Scientist: The target is a helix-turn-helix domain-containing protein from Gammaproteobacteria, possibly just one domain of it.

Target sequence: MSHDSPLPLRLRQARERKGLSQRRLGLNAGLDELSASPRINHYERGRHAPDYSTLSRLAWVLEVPVAFFYAGEDELADWLLLWQEVPQPVRQQTLAELRAHRDEE

Starting nanobody, numbered sequentially along the chain: QVQLQESGGGLVQPGGSLRLSCAASGRTFSNAWHSWFRQAPGKEREFVAVANWPLGITFYADSVQGRFTVSRDDAKNTVYLQMNSLKPEDTAVYYCAISRSRRGYSGLDYWGQGTQVTVSA

Backbone model:
Amino acid sequence: MSHDSPLPLRLRQARERKGLSQRRLGLNAGLDELSASPRINHYERGRHAPDYSTLSRLAWVLEVPVAFFYAGEDELADWLLLWQEVPQPVRQQTLAELRAHRDEE
Amino acid sequence: QVQLQESGGGLVQPGGSLRLSCAASGRTFSNAWHSWFRQAPGKEREFVAVANWPLGITFYADSVQGRFTVSRDDAKNTVYLQMNSLKPEDTAVYYCAISRSRRGYSGLDYWGQGTQVTVSA
Repeated sequence: MSHDSPLPLRLRQARERKGLSQRRLGLNAGLDELSASPRINHYERGRHAPDYSTLSRLAWVLEVPVAFFYAGEDELADWLLLWQEVPQPVRQQTLAELRAHRDEE
Repeated sequence: QVQLQESGGGLVQPGGSLRLSCAASGRTFSNAWHSWFRQAPGKEREFVAVANWPLGITFYADSVQGRFTVSRDDAKNTVYLQMNSLKPEDTAVYYCAISRSRRGYSGLDYWGQGTQVTVSA
């Protein structure tokens, strides 16, 4: 992977996790029929970056938070996937615990 | 159990407007994805628009961006698709779909039966 952006790798990982072809992903995300496959291929090769609107549609289809595409570390990427499934009360408790650790001295 | 009923379809001239409605009855979900899809004869069903208002997310397929707008009326438990500047290419059966959860695309478990939109000169 290029050391520039994790997005190409994360996009491919999320797409393969869903069992989608590049073409099917692009079509499901509302990309034009003739350009769907080559646009996804270019994103996965790091030739072009999608704008936020396009990336948000891809995130919706792939069921990942947009931040997932920018997670350079595998552990953070995994955290982001798990976090989206955490109910709000548990999220608030977890945040409180993490903040308490941050304030330790 | 949730039932969805689309309405507002019809015949319209190119450049015209229609507003589709998707009324939900039964159990509803506060943090759900509300979406519109369409299917033209001989084509696969394609994504049109989606919203998740608690998340502040609304986005559209390339082919309808700037012409279509999704909105809602919570009191009526109804979602709308405002379609402006209609083109013959917009001719299709339009379906609304609602997810059971915050999950994205694969969580769209409830679908309406569709409403026909025909755009012809």

Colleague: All structures and outcomes here are model predictions rather than experimental measurements.

Scientist: The first mutant combines F59Y, G104K and S106D. What do the original residues touch?

Colleague: In CDR2, Phe59 rests against target Ser56, Arg57 and Trp60. In CDR3, Gly104 grazes target Trp60 and Glu63, and Ser106 hydrogen-bonds to that glutamate. The mutant is much less likely to bind, by the model, and has no reliable pose. Asp106 might repel the glutamate, but any of the three replacements could be responsible.

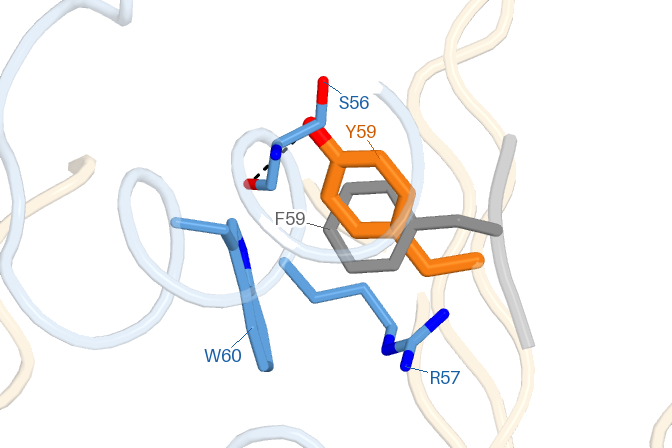
F59Y beside target Ser56, Arg57 and Trp60, with the old side chain gray, the new one orange and target residues blue. The close-ups each come from a single predicted structure, whose polar contacts are dashed; a bond that most other predictions lack is treated as absent in the text.

Scientist: What about G104K alone, at the glycine skimming target Trp60 and Glu63?

Colleague: Predicted affinity falls sharply, and the model cannot place the nanobody with confidence. Despite the nearby negative charge, lysine is unsuitable. The loop probably needs glycine's small size or backbone flexibility.

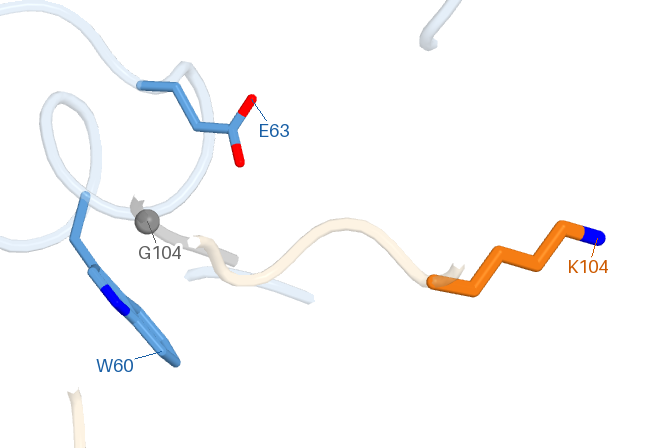
G104K overlaid on the parent's pose, near target Trp60 and Glu63.

Scientist: Next come V50A and P54A, both in CDR2.

Colleague: Val50 lies against target Trp60, while Pro54 has no lasting contact. Predicted affinity increases, so this mutant becomes the parent. Ala50 still touches the tryptophan. In the framework, Glu44 gains a salt bridge to target Arg23, and Tyr60 loses its backbone hydrogen bond to target Arg57. Alanine may leave the tryptophan more room, though neither replacement is tested alone.

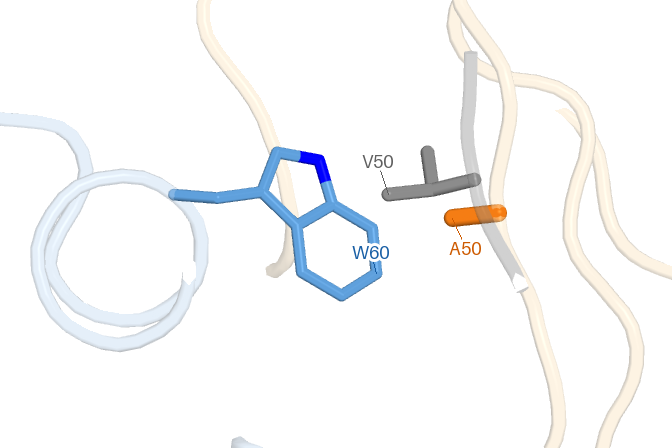
V50A beside target Trp60.

Scientist: And H34M, A50V and R102N together?

Colleague: His34 in CDR1 has no steady contact, and Ala50 touches target Trp60. Arg102 in CDR3 hydrogen-bonds to the backbone of target Gln84 but sits near the similarly charged target Arg91. Predicted affinity is about the same, so the parent stays. Val50 meets the tryptophan, Met34 and Asn102 hold no contact, and the two framework changes reverse. Losing a hydrogen bond and a repulsion together may roughly cancel.

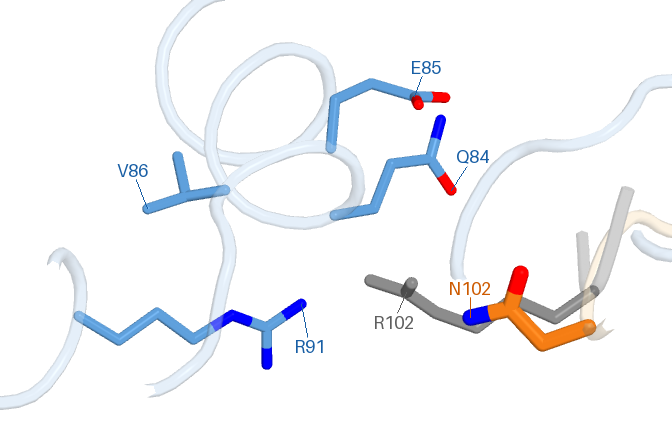
R102N with target Gln84, Glu85, Val86 and Arg91.

Scientist: Suppose the parent gets A50V, A54P and L55G. Of these CDR2 residues, only Ala50 touches the target, at Trp60.

Colleague: Predicted affinity hardly moves, and the parent is kept. Val50 retains that contact, the framework changes reverse again, and binder Phe47 picks up target Ala29. Since this undoes both earlier replacements without a net cost, Gly55 may compensate, although it makes no steady contact.

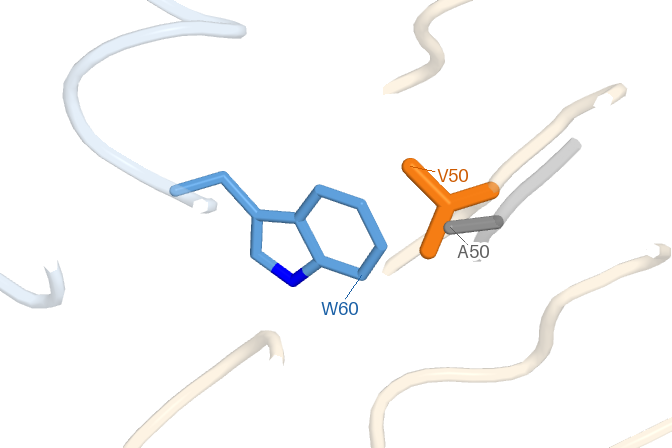
A50V next to target Trp60.

Scientist: How do R103D and Y105F fare in CDR3?

Colleague: Arg103 forms a salt bridge with target Glu85. Tyr105 lies against target Asn28, Trp60 and Val61, hydrogen-bonding to Asn28 and, backbone to backbone, to Trp60. By the model, this mutant is far less likely to bind, and no dependable pose emerges. Reversing a charge beside a glutamate could hurt, as could removing the tyrosine's hydroxyl.

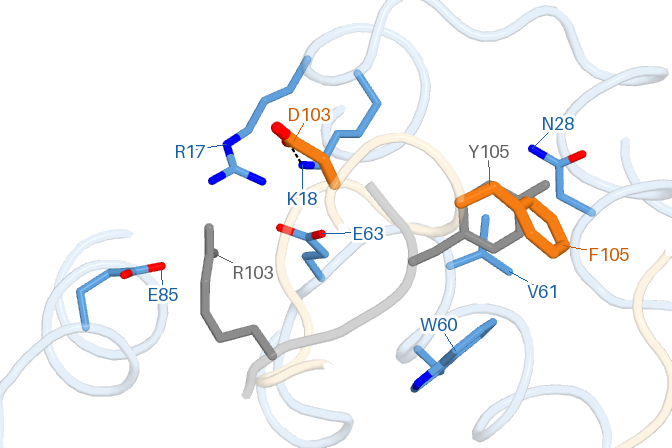
Y105F and R103D with target Asn28, Trp60, Val61, Glu85 and nearby residues.

Scientist: What happens with S101R, S106D and G107S in the same loop?

Colleague: Ser101 has no steady partner. Ser106 hydrogen-bonds to target Lys18 and Glu63, and the Gly107 backbone also bonds to Glu63. Predicted affinity is much lower. None of the new residues holds a contact, and binder Tyr105 loses target Asn28. Repulsion between Asp106 and the glutamate plausibly displaces the loop, though the other replacements may contribute.

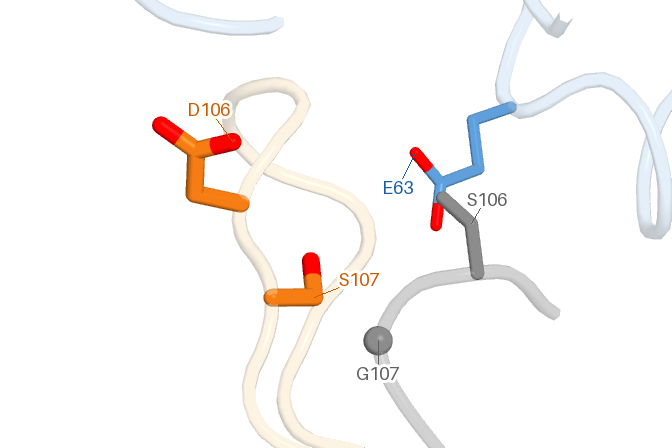
S106D and G107S near target Glu63, with the parent overlaid on the mutant's pose.

Scientist: Take S35V, A50I and Y105V. Ser35 in CDR1 brushes target Trp60, Ala50 rests on it, and Tyr105 spans target Asn28, Trp60 and Val61.

Colleague: Predicted affinity decreases steeply, with no trustworthy pose. Valine lacks the tyrosine's broad ring and hydroxyl, while the larger, branched residues at 35 and 50 might crowd the tryptophan.

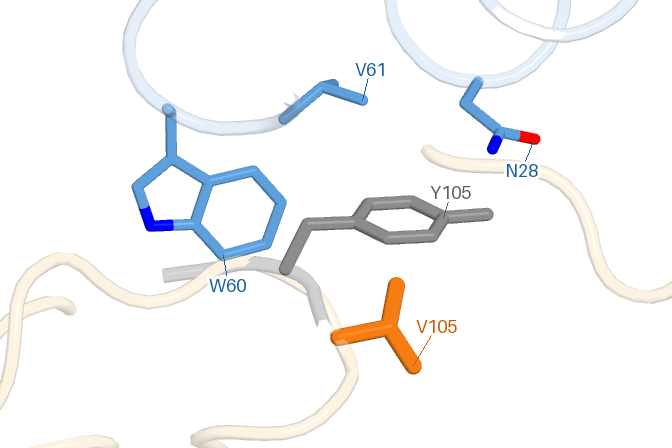
Y105V with target Asn28, Trp60 and Val61.

Scientist: And S106R by itself, replacing the serine that bonds to target Lys18 and Glu63?

Colleague: The mutant is less likely to bind, by the model. Arg106 packs against that glutamate and forms a salt bridge, but the serine's hydrogen bonds disappear, as does the backbone bond from binder Tyr105 to target Trp60. A close fit seems to matter more here than an opposite charge.

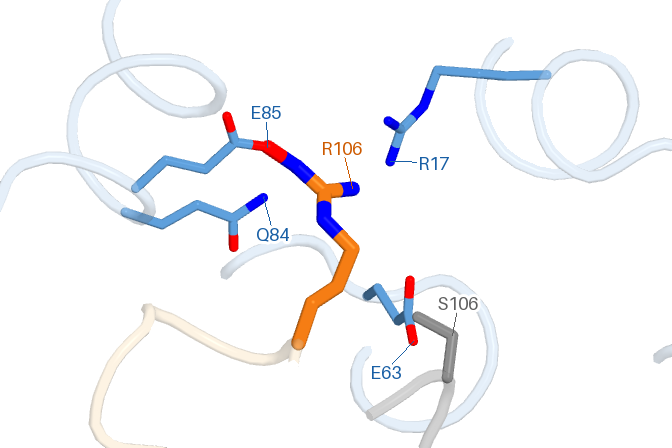
S106R with target Arg17, Glu63, Gln84 and Glu85, the parent overlaid on the mutant's pose.

Scientist: What does F59L do, where the ring lies against target Ser56, Arg57 and Trp60?

Colleague: Predicted affinity is higher, and this becomes the parent. Leu59 keeps all three contacts. Binder Tyr60 regains its backbone bond to target Arg57, while binder Glu44 loses target Arg23. Leucine is still hydrophobic but smaller, so it may settle more closely against this helix.

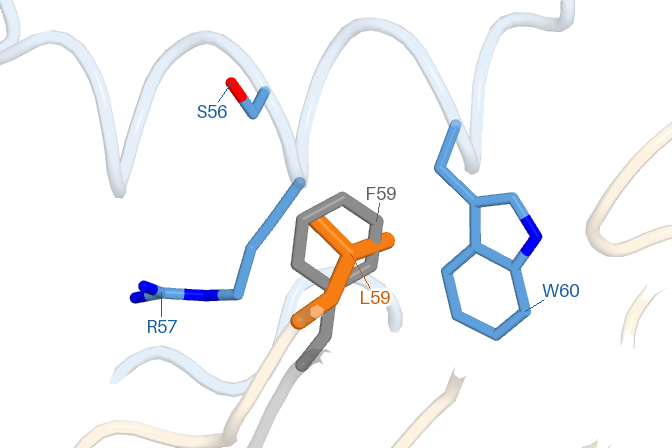
F59L against target Ser56, Arg57 and Trp60.

Scientist: Now H34T, R102G and R103K.

Colleague: His34 has no steady contact, Arg102 bonds to target Gln84 while lying near target Arg91, and Arg103 now only grazes target Glu63. The mutant is more likely to bind, by the model, and all three replacements carry forward. None holds a contact, but binder Tyr105 gains a backbone hydrogen bond to target Glu63. Less repulsion or a more flexible loop might help, yet the earlier mutant containing R102N showed no predicted gain, so the cause is unsettled.

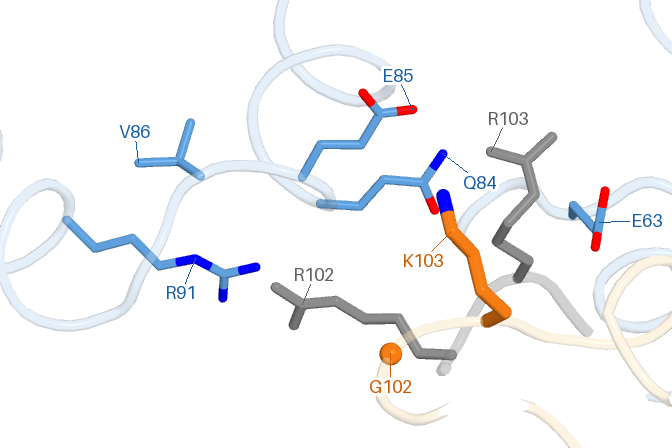
R102G and R103K with target Glu63, Gln84, Glu85, Val86 and Arg91.

Scientist: How about S35F with G104A? Ser35 now packs against target Trp60, and Gly104 skims target Trp60 and Glu63.

Colleague: Predicted affinity is far lower, and the pose is uncertain. Phenylalanine may not fit in the serine's space, and even a methyl group at 104 could disturb the loop.

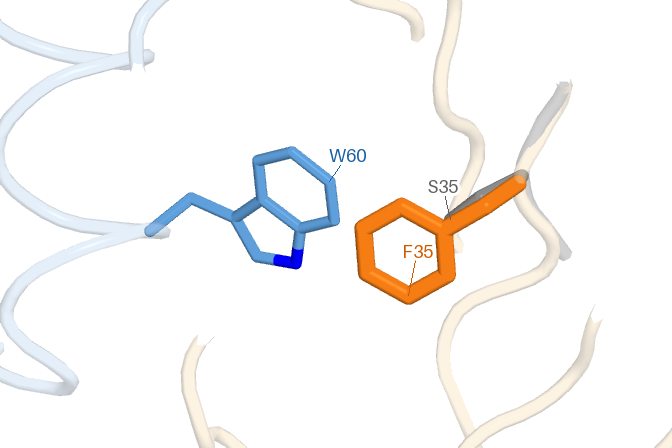
S35F overlaid on the parent's pose, beside target Trp60.

Scientist: And restoring the starting residues with A50V and L59F? Ala50 and Leu59 both touch target Trp60, and Leu59 also meets target Ser56 and Arg57.

Colleague: There is a large decrease in predicted affinity. Val50 keeps its contact, but Phe59 reaches only target Ser56 and Arg57. Binder Ser35 also loses the tryptophan, and binder Tyr105 loses its bond to target Glu63. The bulkier pair probably keeps the tryptophan from seating as well.

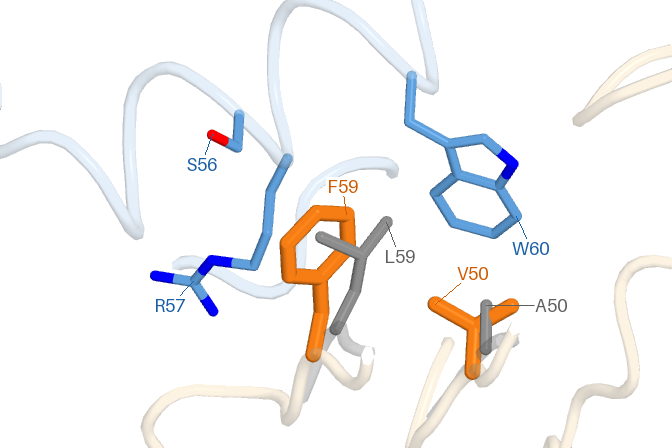
L59F and A50V with target Ser56, Arg57 and Trp60.

Scientist: What comes of S35T, L59A and G107Y?

Colleague: Ser35 contacts target Trp60, Leu59 covers target Ser56, Arg57 and Trp60, and Gly107 lightly touches target Glu63. The mutant is much less likely to bind, by the model, and has no convincing pose. Alanine may be too short to cover the helix, or the added bulk elsewhere may clash.

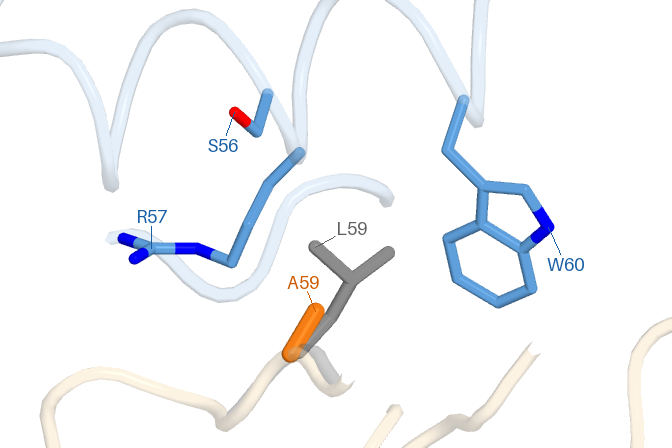
L59A overlaid on the parent's pose, with target Ser56, Arg57 and Trp60.

Scientist: Consider L59F with Y105D. Leu59 sits on that same helix patch, while Tyr105 packs against target Asn28, Trp60 and Val61 and bonds to target Asn28 and Glu63.

Colleague: Predicted affinity drops a long way, leaving no reliable pose. Aspartate would put a charge against hydrophobic residues and near a glutamate. Phe59 also gives up leucine's predicted advantage, so both may contribute.

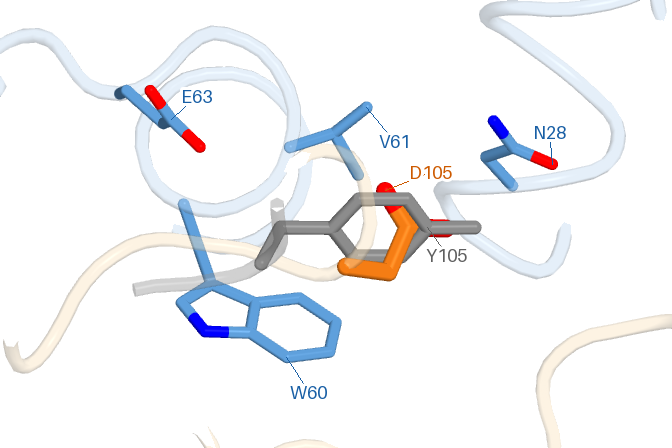
Y105D with target Asn28, Trp60, Val61 and Glu63.

Scientist: And W33F, S35F and L59R? Trp33 in CDR1, Ser35 and Leu59 all touch target Trp60, with Leu59 also on target Ser56 and Arg57.

Colleague: By the model, binding is far less likely, and the nanobody's placement is uncertain. The mutant reshapes three contacts with the tryptophan at once, and Arg59 could also repel target Arg57.

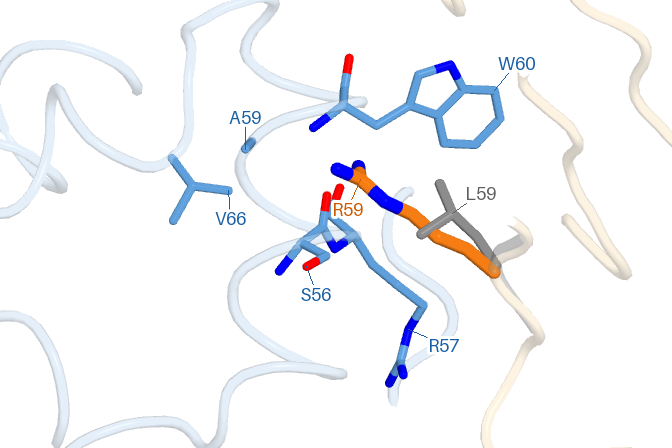
L59R overlaid on the parent's pose, with target Ser56, Arg57, Ala59, Trp60 and Val66.

Scientist: What about A50I, G104H and Y105I?

Colleague: Ala50 touches target Trp60, Gly104 grazes target Trp60 and Glu63, and Tyr105 contacts both, plus target Asn28 and Val61. Predicted affinity decreases greatly, without a settled pose. Isoleucine cannot reproduce the tyrosine's flat ring or hydroxyl, and the other two replacements may overfill tight spaces.

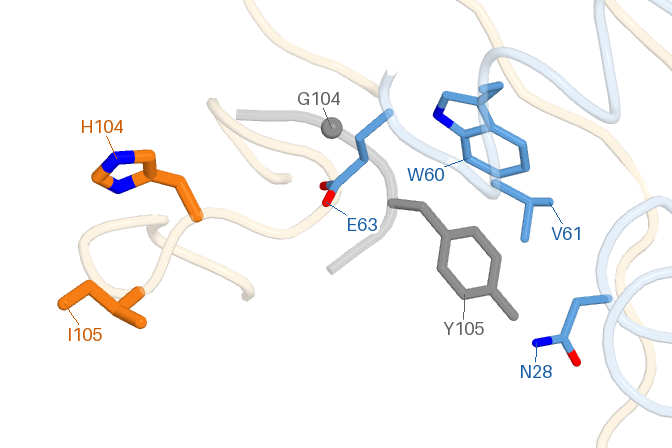
Y105I and G104H overlaid on the parent's pose, with target Asn28, Trp60, Val61 and Glu63.

Scientist: How do S35R, L59G and S106R compare? Ser35 meets target Trp60, Leu59 covers target Ser56, Arg57 and Trp60, and Ser106 hydrogen-bonds to target Glu63.

Colleague: Predicted affinity is much lower, and no pose is dependable. S106R already lowers it alone. In addition, Gly59 removes a packing side chain, and Arg35 probably forces a large charged group beside the tryptophan.

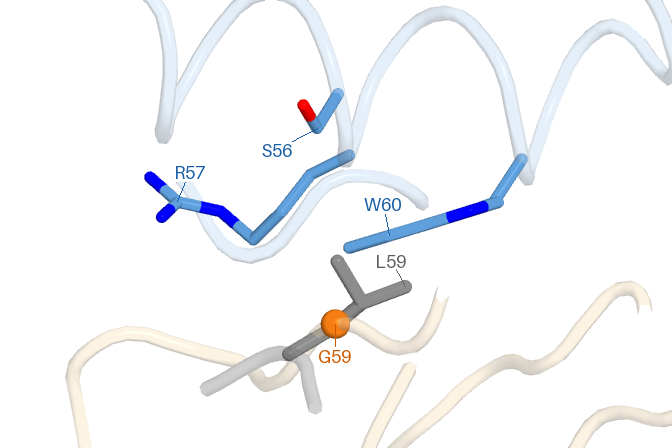
L59G with target Ser56, Arg57 and Trp60.

Scientist: And G104H with S106K, where Gly104 skims target Trp60 and Glu63 and Ser106 bonds to the latter?

Colleague: This mutant is far less likely to bind, by the model, and lacks a credible pose. The replacements are not separated, but the result fits the earlier signs that both positions need small residues.

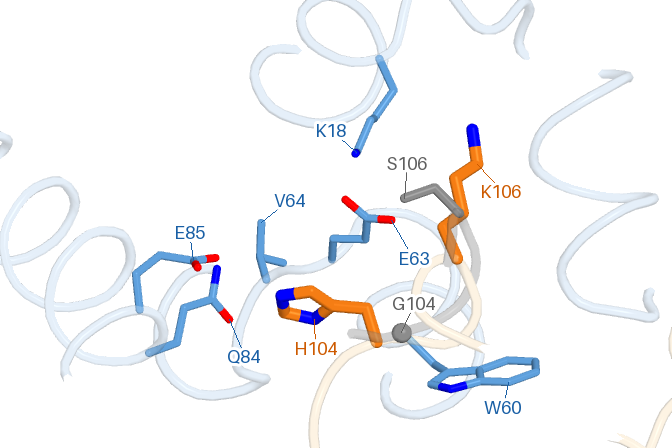
G104H and S106K with target Trp60, Glu63 and nearby residues.

Scientist: Which design is best overall?

Colleague: The one carrying H34T, V50A, P54A, F59L, R102G and R103K. Its predicted affinity is far higher than the starting nanobody's, and its interface is modelled with confidence.

Final sequence: QVQLQESGGGLVQPGGSLRLSCAASGRTFSNAWTSWFRQAPGKEREFVAAANWALGITLYADSVQGRFTVSRDDAKNTVYLQMNSLKPEDTAVYYCAISRSGKGYSGLDYWGQGTQVTVSA

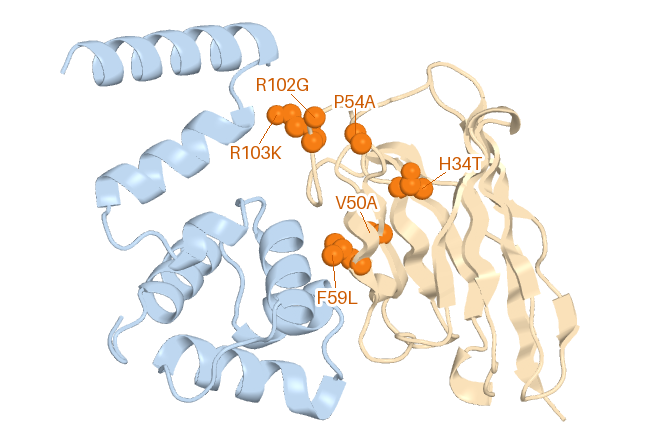
The final complex, with the target pale blue, the binder pale orange and side chains that differ from the start as orange spheres.

Scientist: So what does this target want from a binder?

Colleague: The predictions favor a snug pocket around target Trp60, built from binder Trp33, Phe47, Leu59, Tyr105 and Leu108, with small residues at 35 and 50. Leucine suits 59 better than phenylalanine, while the preference for alanine over valine at 50 is less certain. In CDR3, they favor glycine at 104, tyrosine at 105 to pack and hydrogen-bond, and serine at 106 to bond with target Glu63.

Acidic framework residues, never varied here, complete the modelled interface. Binder Glu44 pairs with target Arg24, and binder Asp62 pairs with target Arg39 and Arg57 while its backbone bonds to target Gly30.

The predictions argue against crowding the tryptophan or trading Tyr105 away, though those replacements only appear in combinations. They also disfavor putting charged residues at 104 or 106, even where a salt bridge can form.